# Mutating a helical minibinder against a prophage antirepressor

An arginine projects from one helix of the target, offering both a charged tip for salt bridges and a long stem for nonpolar packing. Around it lie leucine, valine and tyrosine side chains, mixed with other charged residues. This surface belongs to a prophage antirepressor from the Terrabacteria group, possibly one domain of the full protein, and its partner here is a 93-residue minibinder.

Target sequence: MKTFNFKGLDFRVIERGGDPWFVAKDVCDVLGIRSDTVRAVLDADEVAETNPNSIGVASGGRNPLIINEPGLYSLILRSRKERAREFKRWVTHEVLPAIRQTENYVSPGGEGARHAPRSRGGDDGSGSGVL

Starting binder: MISEKKVKKKVRKLIKKMRKRYRKYKKVLKKNKEPTDESVEAFIRQEDIFIKLKRIVRKHGLKDKKLKREFKEVKKDVRNAQKRMEKYLISED

Predicted structure:
């Protein structure tokens, strides 16, 4: 798990099947939208539950939601706040490139990462959305 | 618990609304000749109806073969609009 900071707000990112997934609450807090919007707006393959330990929080209550990159853009698109445009720019120019730096040689847009994925692929092998 | 007939009637009504909203979205795109904040707003109104439709289908299921096909068609329409509006969002930078 990697934690970034956007204007004093935490922005937690985990890897799942070689792809970045974002803690939905962090996205909602930045965008000023309600957490119940996530499952209403996103498709099943764009949102998943994760256990609290995977994002460094104590157990208690519901499992945290995580969203993938298409899901993130879907939520950003619905927000009309100036903050959403700043956030999108920051994610695309700083967060995503920083995540890719774990490779010694990083190509933009996810190209050229073929020799890097040595773990056995996806997080559980399902490779699809949840629900 | 509502009956299958009432579910089908609600689904048909929402599909008609989806098609109407898709036409309005297309009209805004044609008027502006390119994606704009106005076309994003038109897409969001279509998506709001699709969220209601998804909720009903998820809760009750949809077994009618014709309605399943129509649902897939309107889903494709809204997802095409979504992809286009997302590209516009990304290109604003």
């Amino acid at each position: 798990m990697k934690t970034f900071n956007f204007k004093g707000l935490d922005f937690r990112v985990i890897e799942r099947g070689g792809d970045p997934w974002f803690v939905a609450k962090d996205v909602c807090d930045v965008l000023g939208i309600r957490s119940d919007t996530v499952r209403a707006v996103l498709d099943a393959d764009e949102v998943a539950e994760t256990n609290p330990n995977s994002i460094g929080v104590a157990s208690g209550g519901r499992n945290p939601l995580i969203i993938n990159e298409p899901g993130l853009y879907s939520l950003i698109l619905r927000s009309r706040k100036e903050r959403a445009r700043e956030f999108k720019r920051w994610v695309t120019h700083e967060v995503l490139p920083a995540i890719r730096q774990t490779e010694n040689y990083v190509s933009p847009g996810g190209e050229g990462a073929r020799h890097a994925p040595r773990s056995r692929g996806g997080d559980d092998g399902s490779g699809s959305g949840v629900l | 618990m509502i009956s299958e007939k009432k579910v089908k009637k609600k689904v048909r009504k929402l599909i008609k609304k989806m098609r109407k909203r898709y036409r309005k979205y297309k009209k805004v795109l044609k008027k502006n000749k390119e994606p704009t904040d106005e076309s994003v707003e038109a897409f969001i109104r279509q998506e709001d109806i699709f969220i209601k439709l998804k909720r009903i289908v998820r809760k009750h299921g949809l077994k009618d073969k014709k309605l399943k096909r129509e649902f897939k068609e309107v889903k494709k329409d809204v997802r095409n609009a979504q992809k286009r509006m997302e590209k516009y969002l990304i290109s604003e930078d």

All structures and effects on binding described here come from computation, not experiment.

The binder faces the target mainly with its second and third helices, and its Ile44, Glu47 and Asp48 meet that arginine, Arg78. Each mutant is made from the working design, the best so far, and compared with it. Mutations always refer to the binder.

## I51V

The I51V mutant is predicted to bind the target worse. Ile51, in helix 2, packs against the target's Ala40 and Val41. Valine is one carbon shorter and may not reach them, although no reliable complex emerges to show this. Ile51 stays.

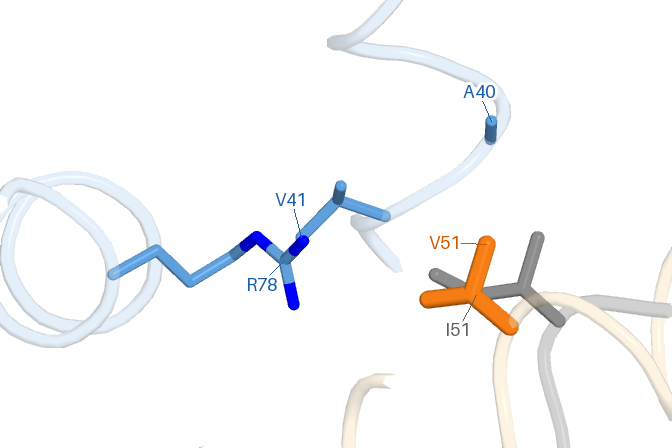
I51V near target Ala40, Val41 and Arg78, with the old side chain gray, the new one orange and target residues blue. Throughout, dashed lines are the polar contacts of just the one model drawn; the text goes by what most predictions agree on, which may be fewer bonds.

## R79A

R79A is a probable impairment to modelled binding. Arg79, in helix 3, forms a salt bridge with Asp43 in a target loop. Alanine has neither the charge nor the reach for that pairing, a likely cause, though the mutant's placement is uncertain. Arg79 is retained.

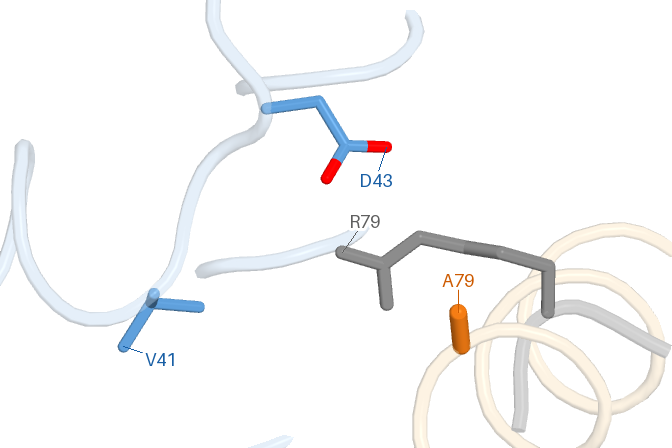
R79A near target Val41 and Asp43.

## K54M

The K54M mutant is dropped, with far weaker predicted binding. Lys54, in helix 2, donates a hydrogen bond to the backbone of target Val41. Methionine is similar in length but has no donor, which suggests that the polar tip matters. The mutant yields no dependable structure.

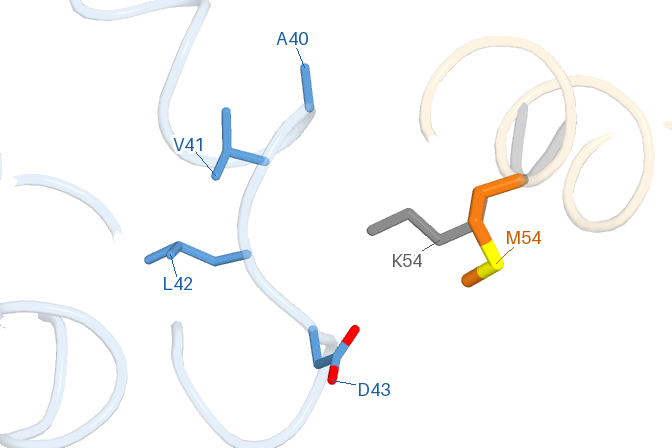
K54M laid onto the earlier design's pose, beside target Ala40, Val41, Leu42 and Asp43.

## D37Y

D37Y gives a much worse binder in the prediction. Asp37, in helix 2, pairs with the target's Arg80 and Arg85. Tyrosine removes the negative charge and adds bulk, and either could be responsible, since the new arrangement is unresolved. Asp37 remains.

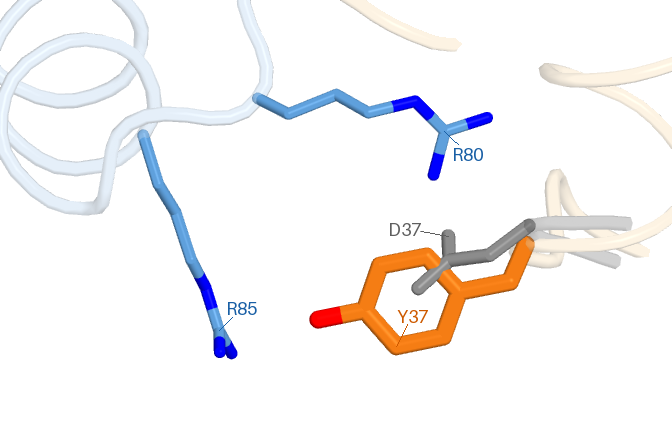
D37Y near target Arg80 and Arg85.

## F43P, I51R and L89M

In the modelled complex, the mutant combining F43P, I51R and L89M binds far less favorably than the working design. Originally, Phe43 rests on target Leu77, Ile51 on Ala40 and Val41, and Leu89, in helix 3, on Ile76, Leu77 and Lys88. Proline tends to disrupt helices, arginine brings charge to a nonpolar contact, and methionine is more flexible than leucine. With no credible pose, these effects cannot be separated, and all are discarded.

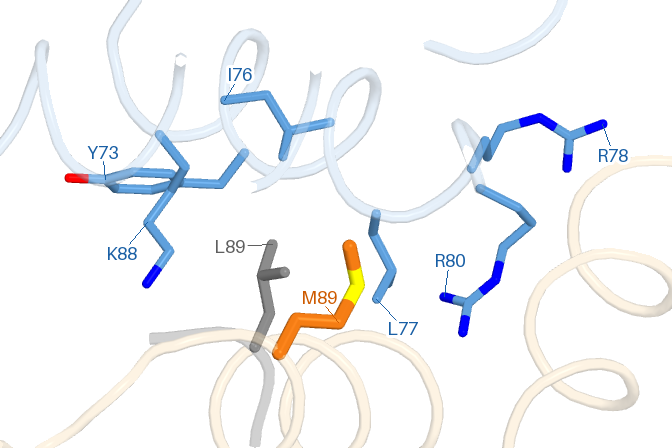
L89M laid onto the earlier design's pose, near target Ile76, Leu77 and Lys88.

## R79Y

The R79Y mutant is expected to bind worse. Tyrosine is large and can form hydrogen bonds, but it cannot replace the salt bridge from Arg79 to target Asp43. Size alone therefore seems insufficient here, though the mutant's contacts are unknown. The working design is unchanged.

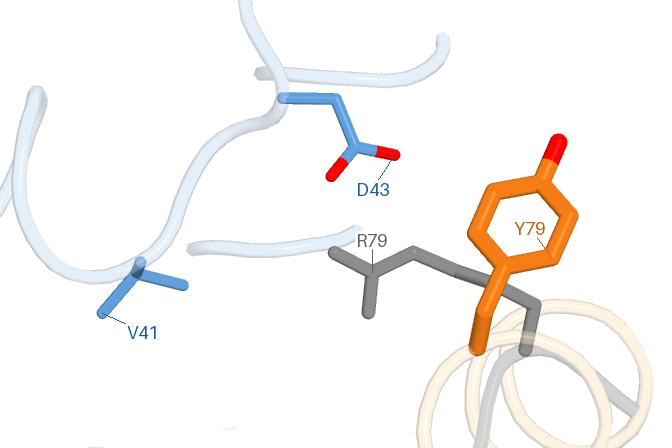
R79Y near target Val41 and Asp43.

## D37N, I44V and R58E

Together, D37N, I44V and R58E are a probable severe impairment to computed binding. In helix 2, they neutralize the partner of target Arg80 and Arg85, shorten a side chain packed on target Arg78, and reverse a charge that only grazes target Arg39. Lost salt bridges are a plausible cause, but the complex is poorly defined and no mutation is isolated. None is kept.

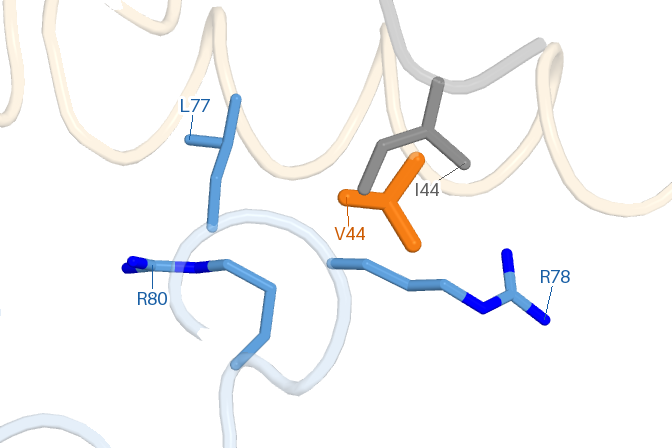
I44V near target Leu77, Arg78 and Arg80.

## F43V

The F43V mutant is set aside, as its predicted binding is far worse. Phe43, in helix 2, lays its ring against target Leu77. Valine is smaller and less suited to a helix, so it may leave a gap or weaken the scaffold. No trustworthy pose distinguishes these explanations.

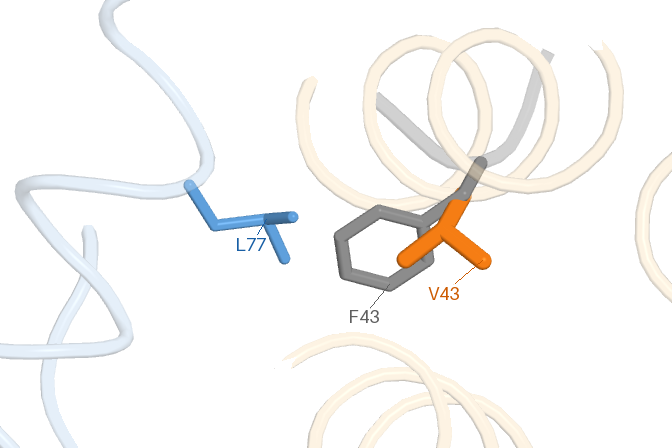
F43V beside target Leu77.

## I51W

I51W makes a much poorer binder by calculation. Tryptophan may crowd the target's Ala40 and Val41, where Ile51 packs, although its position cannot be established. Since valine also fares worse, this contact appears to need a particular size and shape. Ile51 stays.

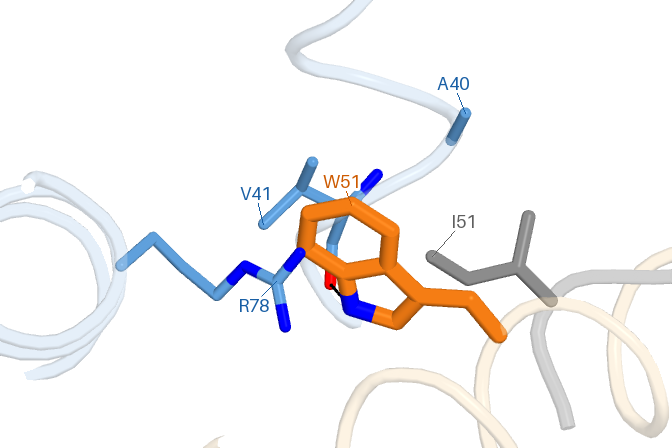
I51W near target Ala40, Val41 and Arg78.

## R79K

In the model, the R79K mutant binds about as favorably as the working design. Lysine preserves the salt bridge to target Asp43. Set beside alanine and tyrosine, it suggests that positive charge is what this position needs. With nothing gained, Arg79 is retained.

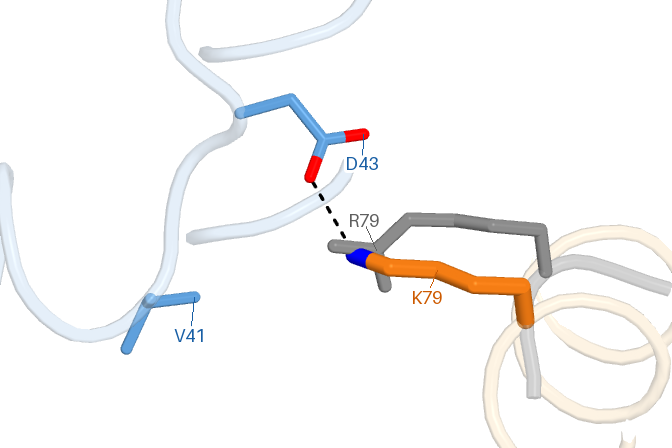
R79K near target Val41 and Asp43.

## R55H

The R55H mutant is predicted to bind about the same. Arg55, in helix 2, only brushes target Ala40, and histidine makes no lasting contact, so there seems to be little to lose. Arg55 remains in the working design.

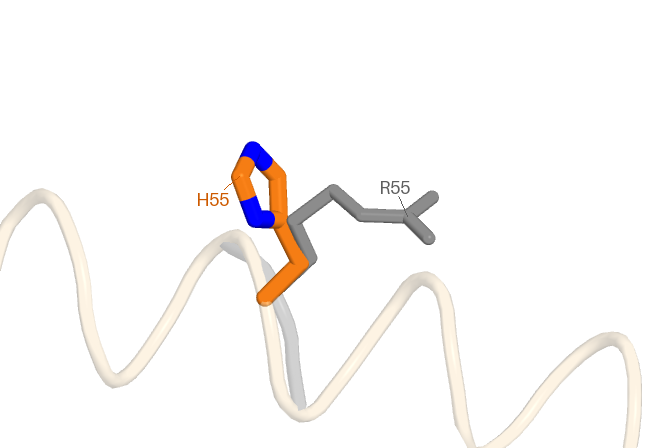
R55H, with the old binder laid onto the new pose and no target residue close enough to draw.

## I90L

I90L is a probable improvement in modelled binding. At this position in helix 3, both isoleucine and leucine pack on target Tyr73, so the contacts do not explain the gain. Leucine may fit the ring better, and it generally favors helices more. The mutant becomes the working design.

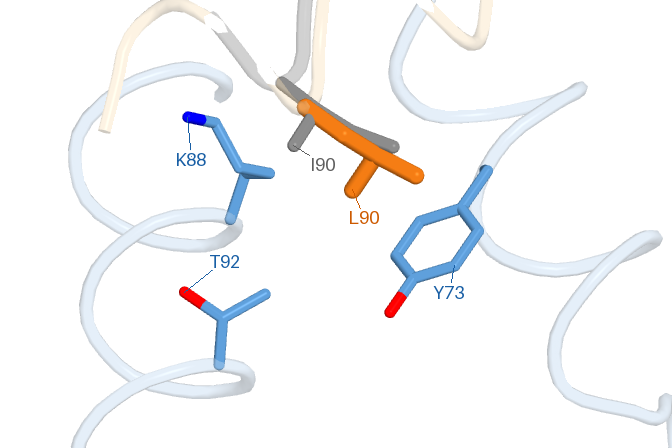
I90L near target Tyr73, Lys88 and Thr92.

## L89F

The L89F mutant is dropped, with weaker predicted binding. Like leucine, phenylalanine packs on target Ile76, Leu77 and Lys88, and the backbone hydrogen bond to Lys88 survives. Nothing in these contacts accounts for the loss, though a rigid ring may fit less comfortably.

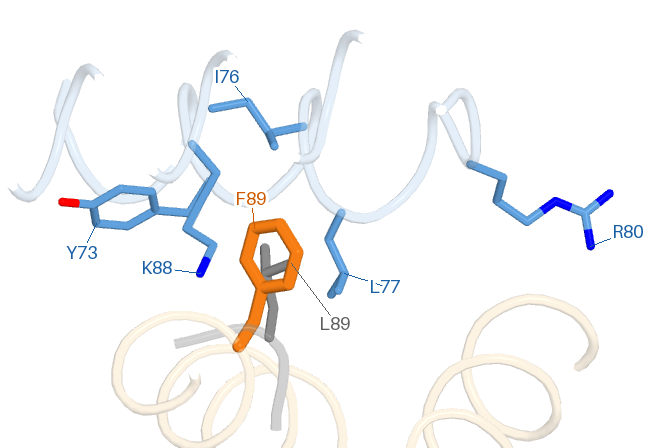
L89F near target Ile76, Leu77 and Lys88.

## E47Y, I51R and R58L

E47Y, I51R and R58L together give a far worse binder in the prediction. In helix 2, Glu47 packs and pairs with target Arg78, Ile51 covers target Ala40 and Val41, and Arg58 skims the target's terminal Leu131. Removing an acid and adding an arginine near Arg78 could be unfavorable, but no firm pose assigns the blame. The combination is discarded.

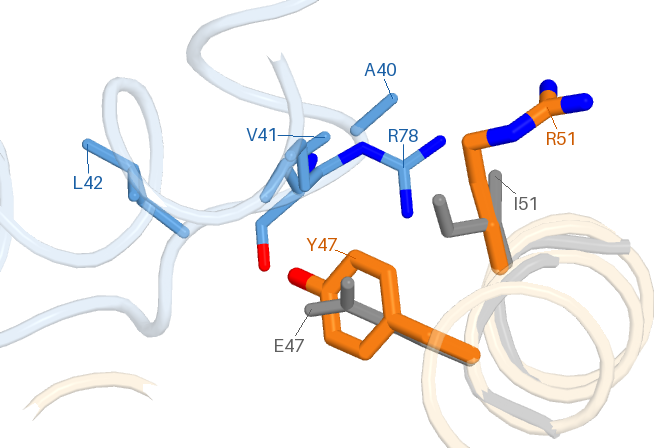
I51R and E47Y laid onto the earlier design's pose, near target Ala40, Val41, Leu42 and Arg78.

## R79M

In the modelled complex, the R79M mutant binds far less favorably. The salt bridge gives way to a glancing contact with target Asp43, and the binder shifts. Methionine has length without charge, which supports the inference that charge is what arginine and lysine supply. Arg79 stays.

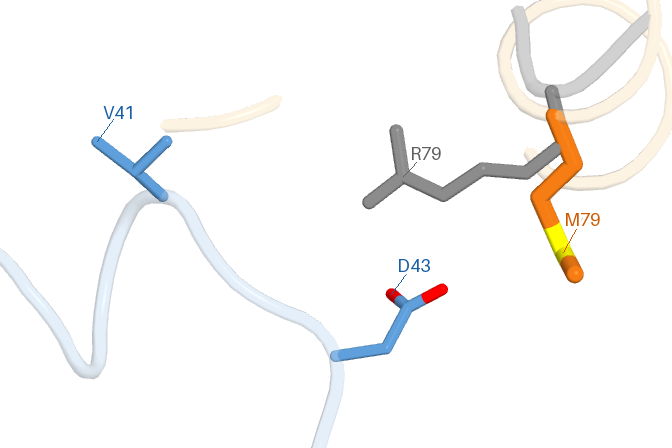
R79M near target Val41 and Asp43.

## K54R, R55M and E86V

The mutant with K54R, R55M and E86V is expected to bind better. In the working design, Lys54 now hydrogen-bonds to the backbone of target Ala40. Arginine, with more donors, keeps that bond, packs on Ala40, and reaches the target's Leu42 backbone and Asp43 carboxylate. Met55 packs on Ala40, which Arg55 scarcely met.

In helix 3, Val86 gives up the hydrogen bond from Glu86 to target Ser74 and rests on target Tyr73. The binder shifts, and its Gln82 switches from hydrogen bonding to packing against Ser74. Richer polar bonding and added nonpolar contact may both help, but no single mutation can be credited. All three enter the working design.

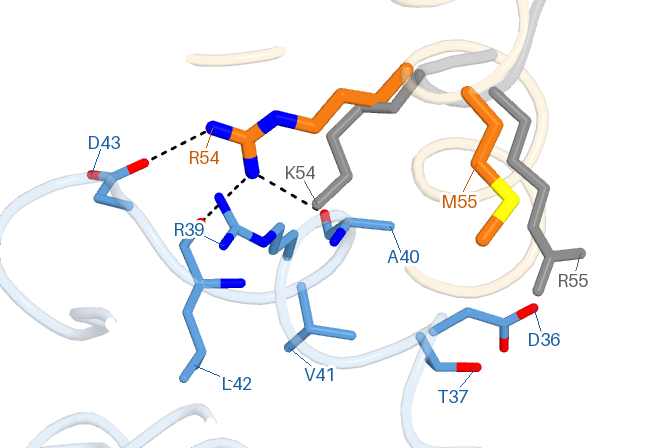
K54R and R55M, with the old binder laid onto the new pose, near target Ala40, Leu42 and Asp43.

## R58L

R58L is a probable improvement in computed binding. Arg58 now packs on target Arg39, whereas leucine only lightly touches Arg39 and Ala40. The gain may come from removing repulsion between like charges. Its earlier appearance alongside E47Y and I51R evidently said little about its own effect. Leu58 is carried forward.

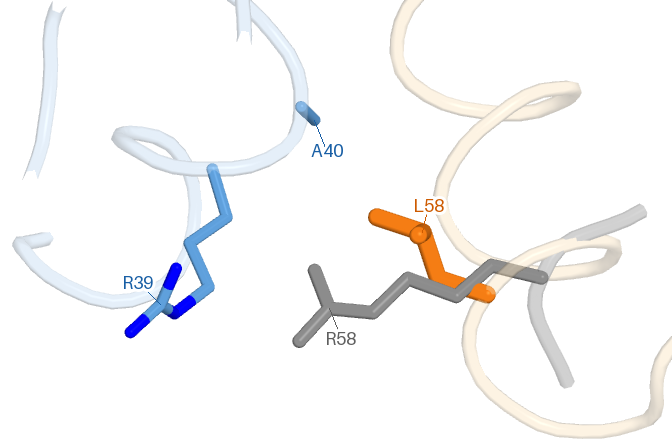
R58L near target Arg39 and Ala40.

## I44S

The I44S mutant brings no clear gain or loss in predicted binding. Ile44 packs on target Arg78 and Arg80, while serine just grazes Arg78. The binder's Met55 also loses its packing on target Thr37 and Ala40, as does its Leu89 on target Leu77. Why these losses cost so little is unclear. Ile44 is retained.

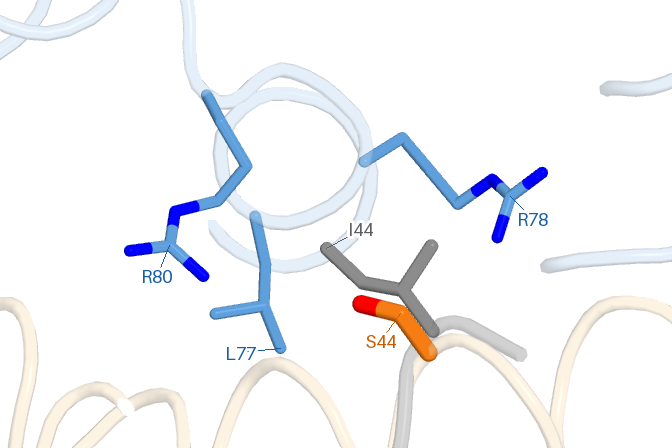
I44S near target Leu77, Arg78 and Arg80.

## The final design

The best design carries K54R, R55M, R58L, E86V and I90L. It is predicted to bind far better than the starting design, with a confidently modelled interface.

Final binder: MISEKKVKKKVRKLIKKMRKRYRKYKKVLKKNKEPTDESVEAFIRQEDIFIKLRMIVLKHGLKDKKLKREFKEVKKDVRNAQKRMVKYLLSED

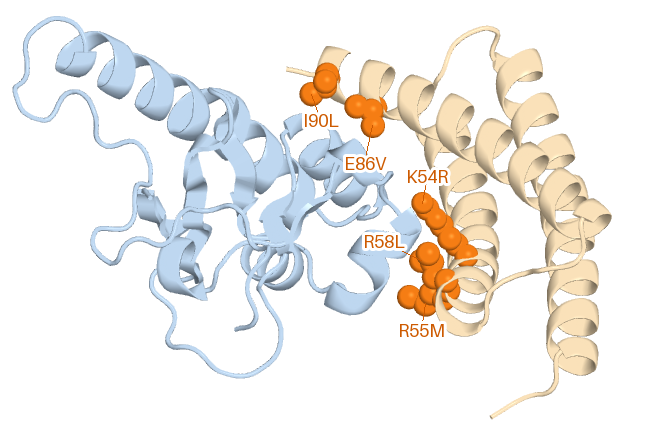
The final complex, with the target pale blue, the binder pale orange and side chains that differ from the start as orange spheres.

## What this target wants from a binder

The predictions favor complementary charges. Target Asp43 calls for arginine or lysine at binder position 79, and in the final model it also pairs with the binder's Arg54 and Lys75. Position 54 appears to need a long hydrogen-bond donor that reaches the target backbone. The target's Arg78, Arg80 and Arg85 are met by acids: binder Asp37, Glu41, Glu47, Asp48 and Glu92. Of these, only Asp37 is tested alone.

The predictions also favor well-fitted nonpolar side chains. The binder's Ile51 sits on target Val41, its Phe43 and Leu89 on target Leu77, and its Leu90 on target Tyr73. Met55 and Val86 extend the binder's packing, though their support comes only from a combined mutant. Position 44 tolerates serine, and position 58, beside target Arg39, prefers leucine to arginine.

On these predictions, the changes to avoid are uncharged residues at binder position 79, methionine at 54, tyrosine at 37, and resizing the side chains at 43, 51 and 89, where even a single missing carbon can weaken modelled binding.